The target is the bacterial acetyl-CoA carboxylase carboxyl transferase subunit beta, possibly just one domain of it.

Target sequence: MSDQAPILAASAVVRDEQERILLVQRANPPDKGCWTLPGGRVDPGETLEQAAIREVFEETGLVIRIVRELGQLDVPDGKGGIYEIHDFLAEKIDGKAVAGDDAAAIGWFRNDELSKLPLTPDLLQYLNRYGVYS

Starting minibinder sequence: GLDDLTPIQRERLQNLDLRPYRARVRAASREDIEEHLEYVRRGVEEPIVAKDPVLRLRFERGIGILEEALRER

A model of the two together, with the target as the first chain:
């Protein structure tokens, strides 16, 4: 029987005006150098949406508006626990959002570019399931 | 303000790491900083940000970084 509560996390599929998706590149193992959605653990006292907004701002400097929840997945944390990850569809707020360019750590990608990137495991499968990747 | 935060909210604020953001701002042009500052000022008015004291403080600290960078240019 499992007696460990899952670790809550939130991430966002952020679209710009050109319908590109915001990805961040992992700096550390596991999957160093792979691209994934911005996101992270939910802090105590934080809602899932607040966590997604906070993590996107901390990782990219972007301010987002949550559109809706897309879904949830449970991922082993590699230490006997489970991440319960909630993914949100989001839009960046209009106008130029990012101070400076950080091609080493963040990027905007069209849907047709995603299959050519080194992505974290199963990301395309989840984006397809959510209806945000064709 | 800080005086109004619960212990858990204060813990959330202690975990703030804006060092990568600060580095990106230092690399940016004056024009990009000015546009981004206006952008973040609009963003802090989003209801979910504005009504969460911790999240608002994190965004306001971002604004402070941008304003400092403009003063130094």
């Amino acid at each position: 029987m499992s007696d460990q509560a899952p670790i809550l996390a939130a991430s966002a599929v952020v679209r710009d005006e050109q319908e590109r998706i915001l990805l961040v590149q992992r700096a550390n193992p596991p999957d160093k150098g792979c691209w994934t959605l911005p996101g992270g653990r939910v802090d105590p006292g934080e809602t899932l949406e607040q966590a997604a907004i906070r993590e996107v701002f901390e990782e990219t400097g972007l301010v987002i508006r949550i559109v809706r929840e897309l879904g949830q997945l449970d991922v082993p944390d590699g230490k006997g626990g489970i991440y319960e990850i909630h993914d949100f569809l989001a839009e960046k707020i209009d106008g130029k959002a990012v101070a400076g360019d950080d091609a080493a750590a963040i990027g905007w990608f069209r849907n047709d570019e995603l299959s050519k990137l080194p992505l974290t495991p199963d990301l395309l499968q989840y984006l397809n399931r959510y209806g945000v990747y064709s | 303000g800080l005086d109004d935060l619960t212990p858990i909210q204060r813990e959330r604020l202690q975990n703030l790491d804006l060092r990568p953001y600060r580095a990106r701002v230092r690399a940016a042009s004056r024009e990009d900083i000015e546009e981004h500052l206006e952008y973040v000022r609009r963003g802090v008015e989003e209801p979910i940000v504005a009504k969460d004291p911790v999240l608002r403080l994190r965004f306001e600290r971002g604004i402070g970084i941008l304003e400092e960078a403009l003063r130094e240019r």

All structures and effects on binding described here are computed predictions, not measurements.

## Trial 1

The binder changes from D to G at position 4, L to R at position 16 and G to A at position 62. It comes out ahead in the prediction and becomes the parent sequence. Binder L16 rests against target E58, whereas R16 forms salt bridges with target D43 and E58, despite lying near the target's positive R54. Binder A62 sits more firmly on target F57 than glycine does, and position 4 makes no lasting contact. Either gain could contribute.

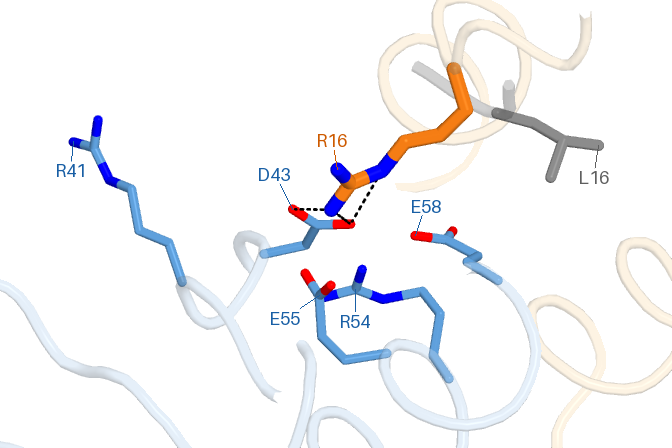
L to R at position 16 near target D43, R54 and E58, with the old side chain gray, the new one orange and target residues blue. Only one of the repeated predictions is pictured each time, with dashes for its possible hydrogen bonds; only those that persist from model to model count as bonds in the text.

## Trial 2

Substituting R to W at position 12, D to L at position 52 and L to F at position 66 lowers computed binding. The variant has no reliable placement, so only the parent's contacts offer clues. There, binder R12 touches target P44 and binder D52 hydrogen-bonds to target Q50, a bond a leucine side chain cannot make.

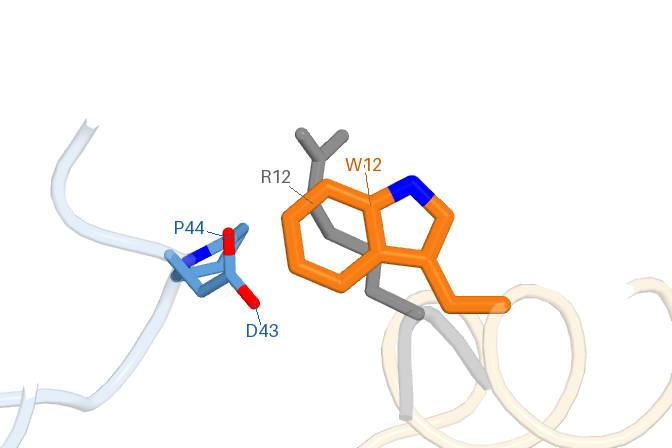
R to W at position 12, by target D43 and P44.

## Trial 3

With E to F at position 46, D to N at position 52 and L to F at position 66, the design ranks far lower. Its position on the target is uncertain. Binder E46 normally lies against target I93 and pairs with target R65, and losing that salt bridge may be part of the cost.

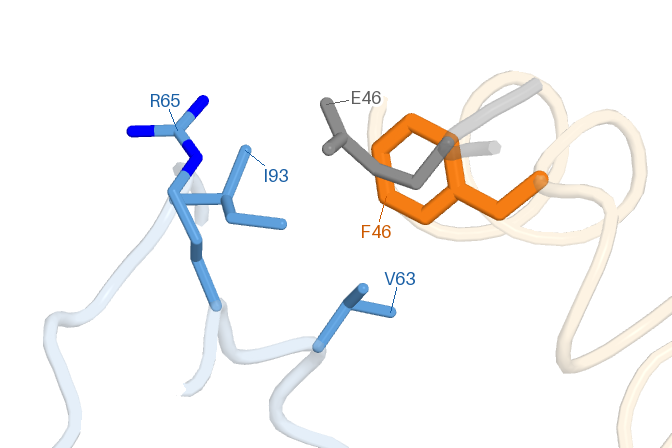
E to F at position 46, near target V63, R65 and I93.

## Trial 4

R to L at position 12, A to F at position 28 and E to W at position 46 together score far below the parent. Again no dependable complex emerges. An aromatic ring once more replaces the binder's partner for target R65, although the accompanying substitutions prevent blaming position 46 alone.

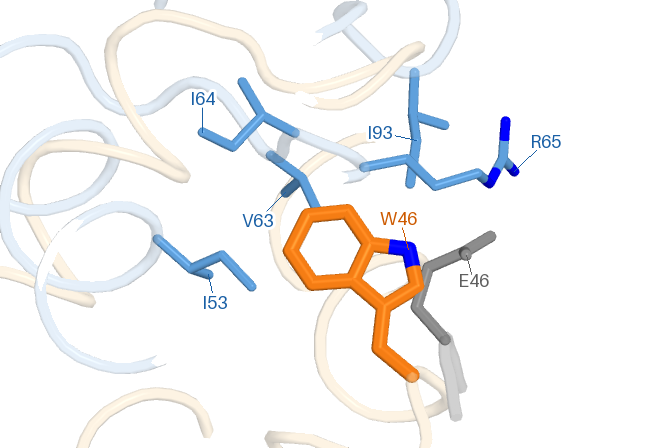
E to W at position 46, overlaid on the parent's pose near target V63, R65 and I93.

## Trial 5

The combination of R to D at position 16, D to N at position 32 and G to N at position 43 is predicted to be deleterious. Binder D16 gives up arginine's salt bridges and puts a negative charge near target E58, which probably repels it. Binder N43 gains contact with target V63 and binder N32 grazes target D102, but the salt bridge from binder E46 to target R65 disappears.

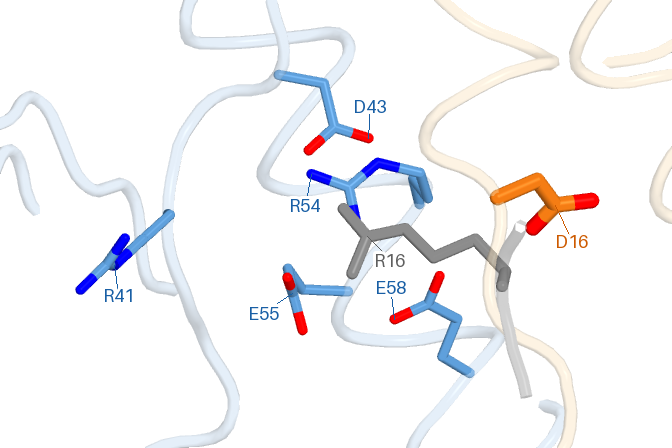
R to D at position 16, near target D43, R54 and E58.

## Trial 6

Computed binding goes down with H to E at position 36 alone. In helix 3 of the parent, H36 lies against target G61, A97 and V98 and hydrogen-bonds to the backbone of target K96. The variant cannot be placed with confidence, but a charged glutamate plausibly fits this loop surface less well than a flat ring.

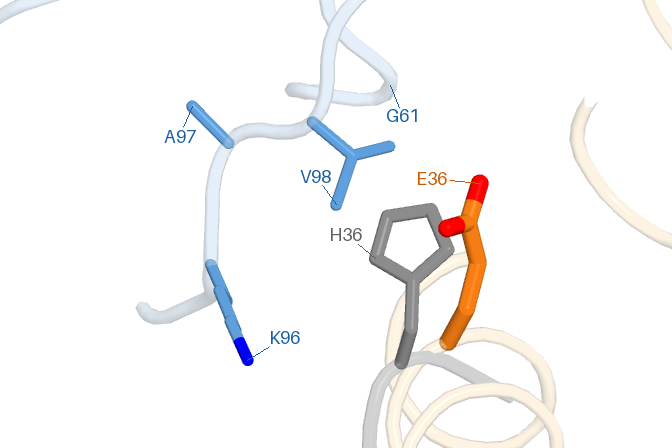
H to E at position 36, beside target G61, K96, A97 and V98.

## Trial 7

Changing R to V at position 16, D to E at position 32 and F to Y at position 59 leaves the design behind in the prediction. The binding mode is unresolved. Valine cannot keep the salt bridges of binder R16, and tyrosine adds a hydroxyl where binder F59 meets the nonpolar target residues F57 and V63. Either might hurt.

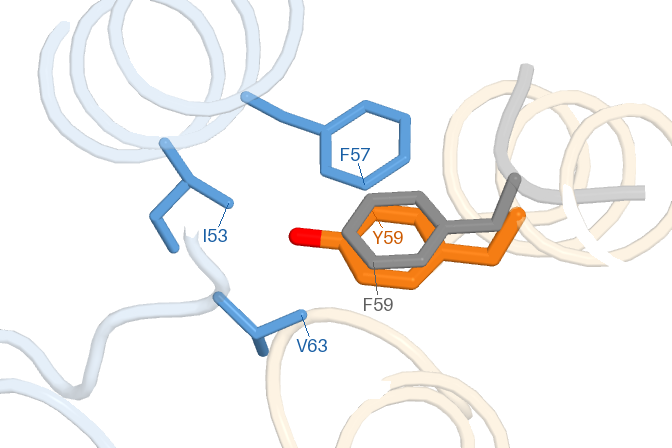
F to Y at position 59, near target I53, F57 and V63.

## Trial 8

A variant with Y to W at position 39, V to A at position 40 and F to L at position 59 ranks lower. It has no trustworthy pose. In the parent, binder Y39 nestles among target L62, V63 and I93 to G95, hydrogen-bonding to the backbone of V63 and I93. Tryptophan may not fit there, while the other substitutions shrink binder side chains that cover target F57.

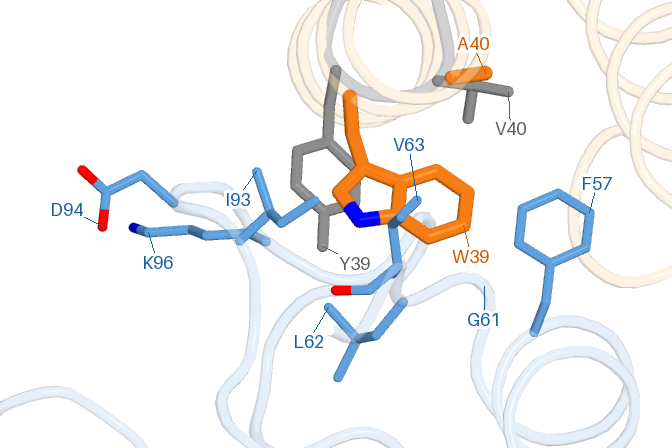
Y to W at position 39 and V to A at position 40, overlaid on the parent's pose near target F57, V63 and I93.

## Trial 9

This trial makes R to W at position 24, E to D at position 35 and R to A at position 58, and scores below the parent. The parent's R24 touches target T60, its E35 brushes target K96, and its R58 forms a salt bridge with target E58. Without a credible model of the variant, these contacts cannot identify the cause.

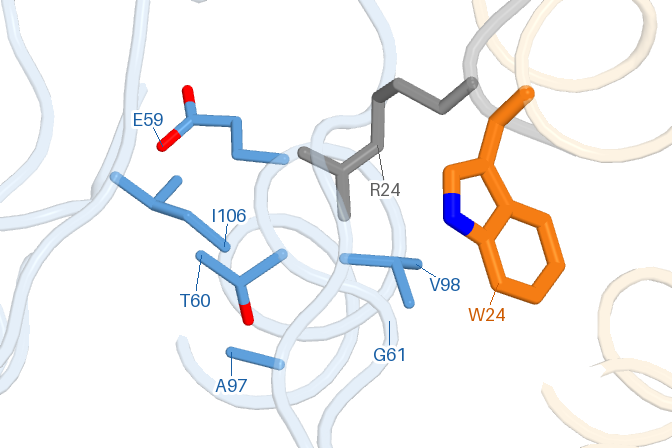
R to W at position 24, near target E59, T60 and I106.

## Trial 10

I to M at position 48, R to S at position 58 and F to L at position 59 come out far ahead in the prediction, giving a new parent sequence. Binder M48, in helix 4, keeps isoleucine's contacts with target E49 and I53 and also reaches target I66. Binder S58 loses the salt bridge to target E58, and binder L59 keeps target F57 but not V63. Methionine's reach may help, though the contacts hardly explain so large a gain.

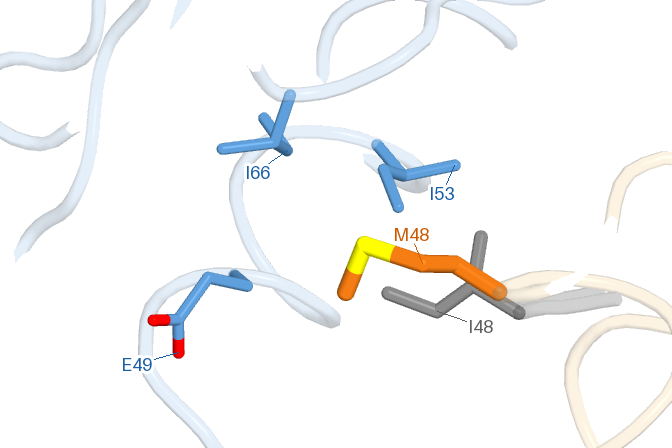
I to M at position 48, beside target E49, I53 and I66.

## Trial 11

Together, G to D at position 4, G to V at position 43 and M to E at position 48 are predicted to be neutral, so the parent stays. Binder V43 settles against target V63 and I93, while binder E48 trades methionine's contacts for one with target R65. Position 4 remains uninvolved. Gains and losses may cancel.

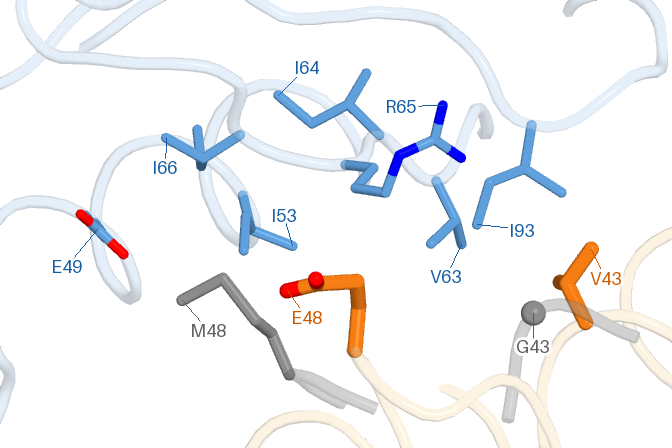
M to E at position 48 and G to V at position 43, near target I53, V63, R65 and I93.

## Trial 12

Computed binding drops sharply with Y to I at position 39, V to Q at position 40 and V to F at position 49. No convincing arrangement is found. The binder loses the ring and hydroxyl of Y39, puts a polar group where V40 meets target F57, and adds bulk where V49 skims target I53 and V63.

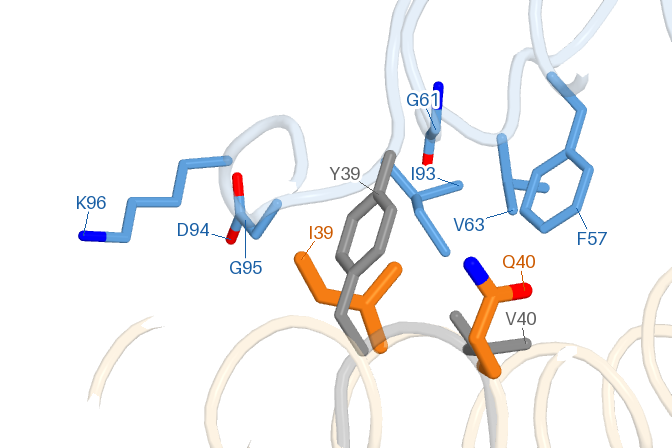
Y to I at position 39 and V to Q at position 40, overlaid on the parent's pose near target F57, V63 and I93.

## Trial 13

On its own, L to I at position 55 ranks far lower. From helix 5, binder L55 lies across target Q50, I53 and R54, whereas isoleucine misses R54. Binder Y21 also loses target F57. Since the two side chains are similarly hydrophobic, shape appears to matter here.

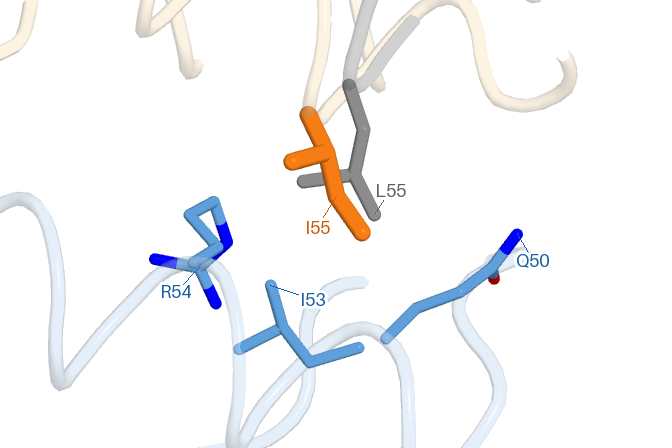
L to I at position 55, against target Q50, I53 and R54.

## Trial 14

The design with R to E at position 12, Y to A at position 39 and A to L at position 62 falls far behind in the prediction. The binder shifts, and its A39 only grazes the site tyrosine fills, a likely cost. Binder position 12 exchanges target G45 and E46 for P44, while binder L62 still touches target F57.

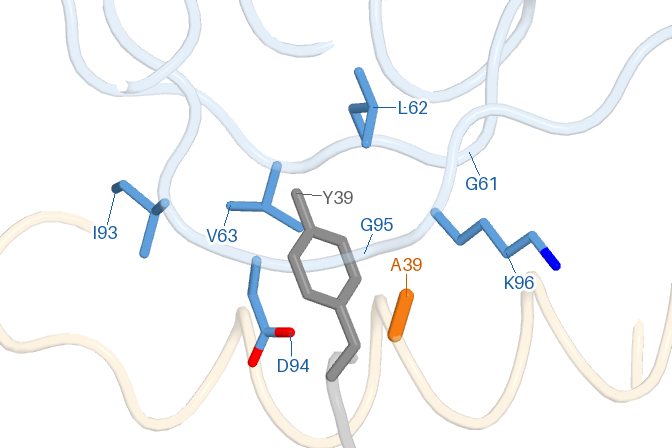
Y to A at position 39, near target G61, V63, I93 and G95.

## Trial 15

R to T at position 12, R to Y at position 16 and L to M at position 59 are predicted to be strongly deleterious. Binder Y16 still touches target R54 but loses the polar links to target D43 and E58. Binder T12 leaves target G45 and E46 to hydrogen-bond with the backbone of P44, and binder M59 adds contact with target V63. The new contacts apparently do not compensate.

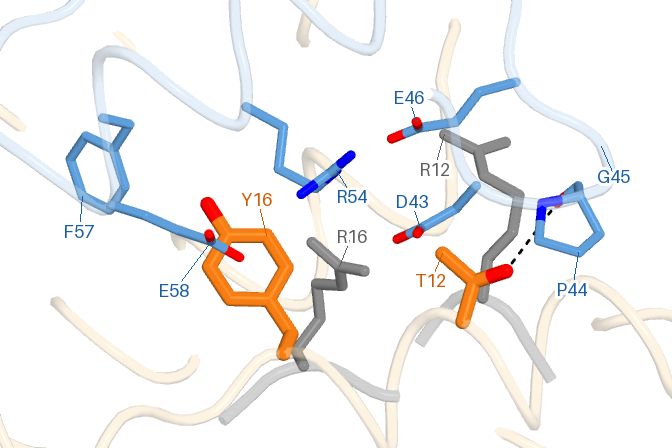
R to Y at position 16 and R to T at position 12, near target D43, P44, R54 and E58.

## Trial 16

Y to I at position 39, now alone, scores far below the parent. The complex is too uncertain to read, but this isolates the tyrosine's importance. A hydrophobic side chain is evidently not enough, perhaps because the site needs both a ring and hydrogen bonds to the target backbone.

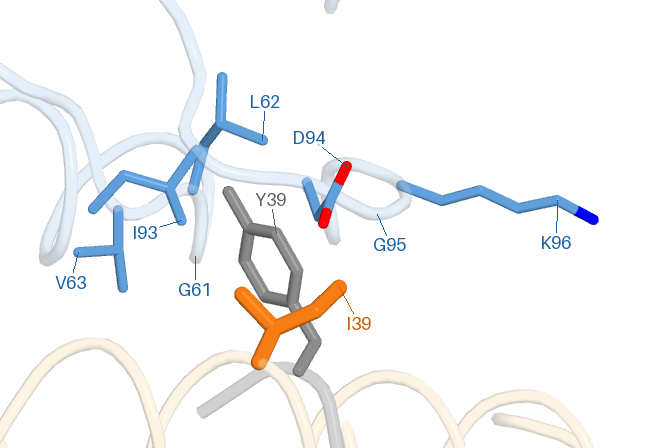
Y to I at position 39, among target L62, V63, I93 and G95.

## Trial 17

Computed binding goes up with R to N at position 16, and this becomes the parent sequence. Binder N16 replaces the salt bridges with a hydrogen bond to target E58 and removes a positive charge from beside target R54. The backbone of binder D17 now also bonds to target E58, and binder L18 meets target F57, although binder Y39 loses its bond to target I93. A compact, neutral amide seems to let this loop sit closer.

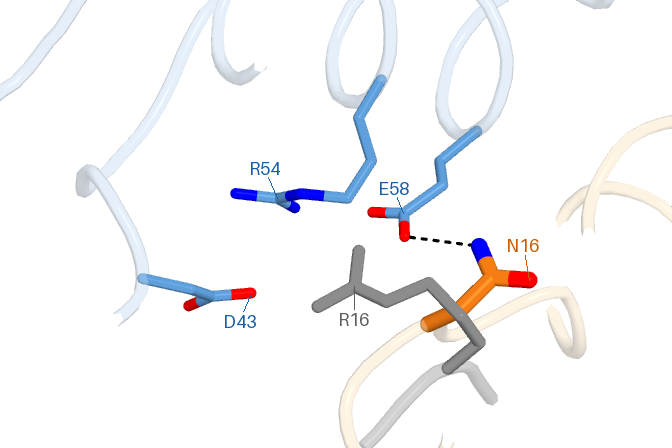
R to N at position 16, near target D43, R54 and E58.

## Trial 18

With L to E at position 55, the design ranks far lower. Glutamate keeps none of leucine's contacts with target Q50, I53 and R54, and the binder moves, breaking the bond from its N16 to target E58. As with isoleucine, losing leucine's close nonpolar fit is the likely reason.

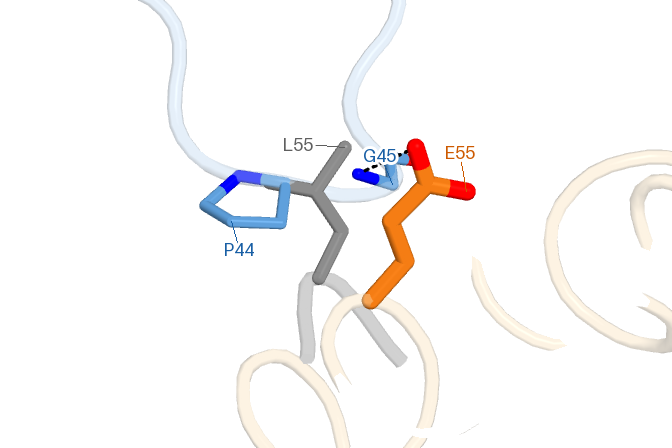
L to E at position 55, with the parent overlaid on the new pose and target P44 and G45 drawn.

## Trial 19

D to F at position 52 lands far behind in the prediction. Phenylalanine still touches target Q50 but cannot hydrogen-bond to it as binder D52 does, suggesting that contact alone is insufficient. Binder R12 also swings toward target D43 and R54, and binder D17 loses its backbone bond to target E58.

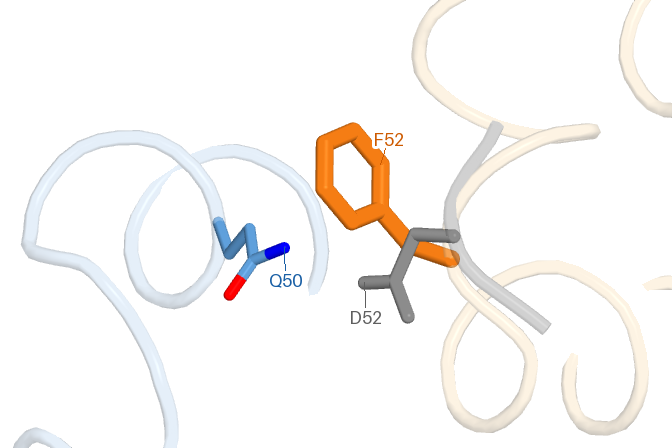
D to F at position 52, beside target Q50.

## The final design

The best design comes from trial 17 and carries the substitutions of trials 1, 10 and 17. Its interface is confidently modelled, and its predicted binding is far above that of the start.

Final sequence: GLDGLTPIQRERLQNNDLRPYRARVRAASREDIEEHLEYVRRGVEEPMVAKDPVLRLSLERAIGILEEALRER

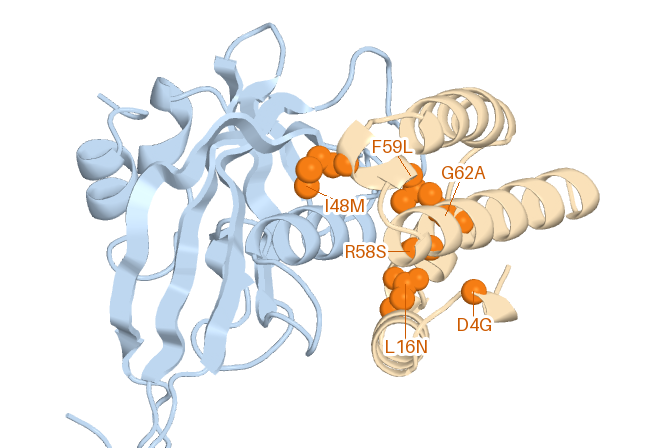
The final complex, with the target pale blue, the binder pale orange and side chains that differ from the start as orange spheres.

## What the target wants

The predictions favor tyrosine at binder position 39, wedged between target V63 and I93, and leucine at 55, lying on the target helix around I53. Target F57 is covered by binder L18, Y21, V40, L59 and A62, which suggests keeping that patch nonpolar.

Around this core, they favor a neutral hydrogen-bonding asparagine at binder position 16 for target E58, histidine at 36 by target G61, and aspartate at 52 for target Q50. Binder R12 and E46, the partner of target R65, also look worth keeping, though they change only alongside other residues.

The substitutions to avoid are isoleucine at binder position 39, isoleucine or glutamate at 55, glutamate at 36 and phenylalanine at 52, and probably also an acid at 16 or an aromatic ring at 46.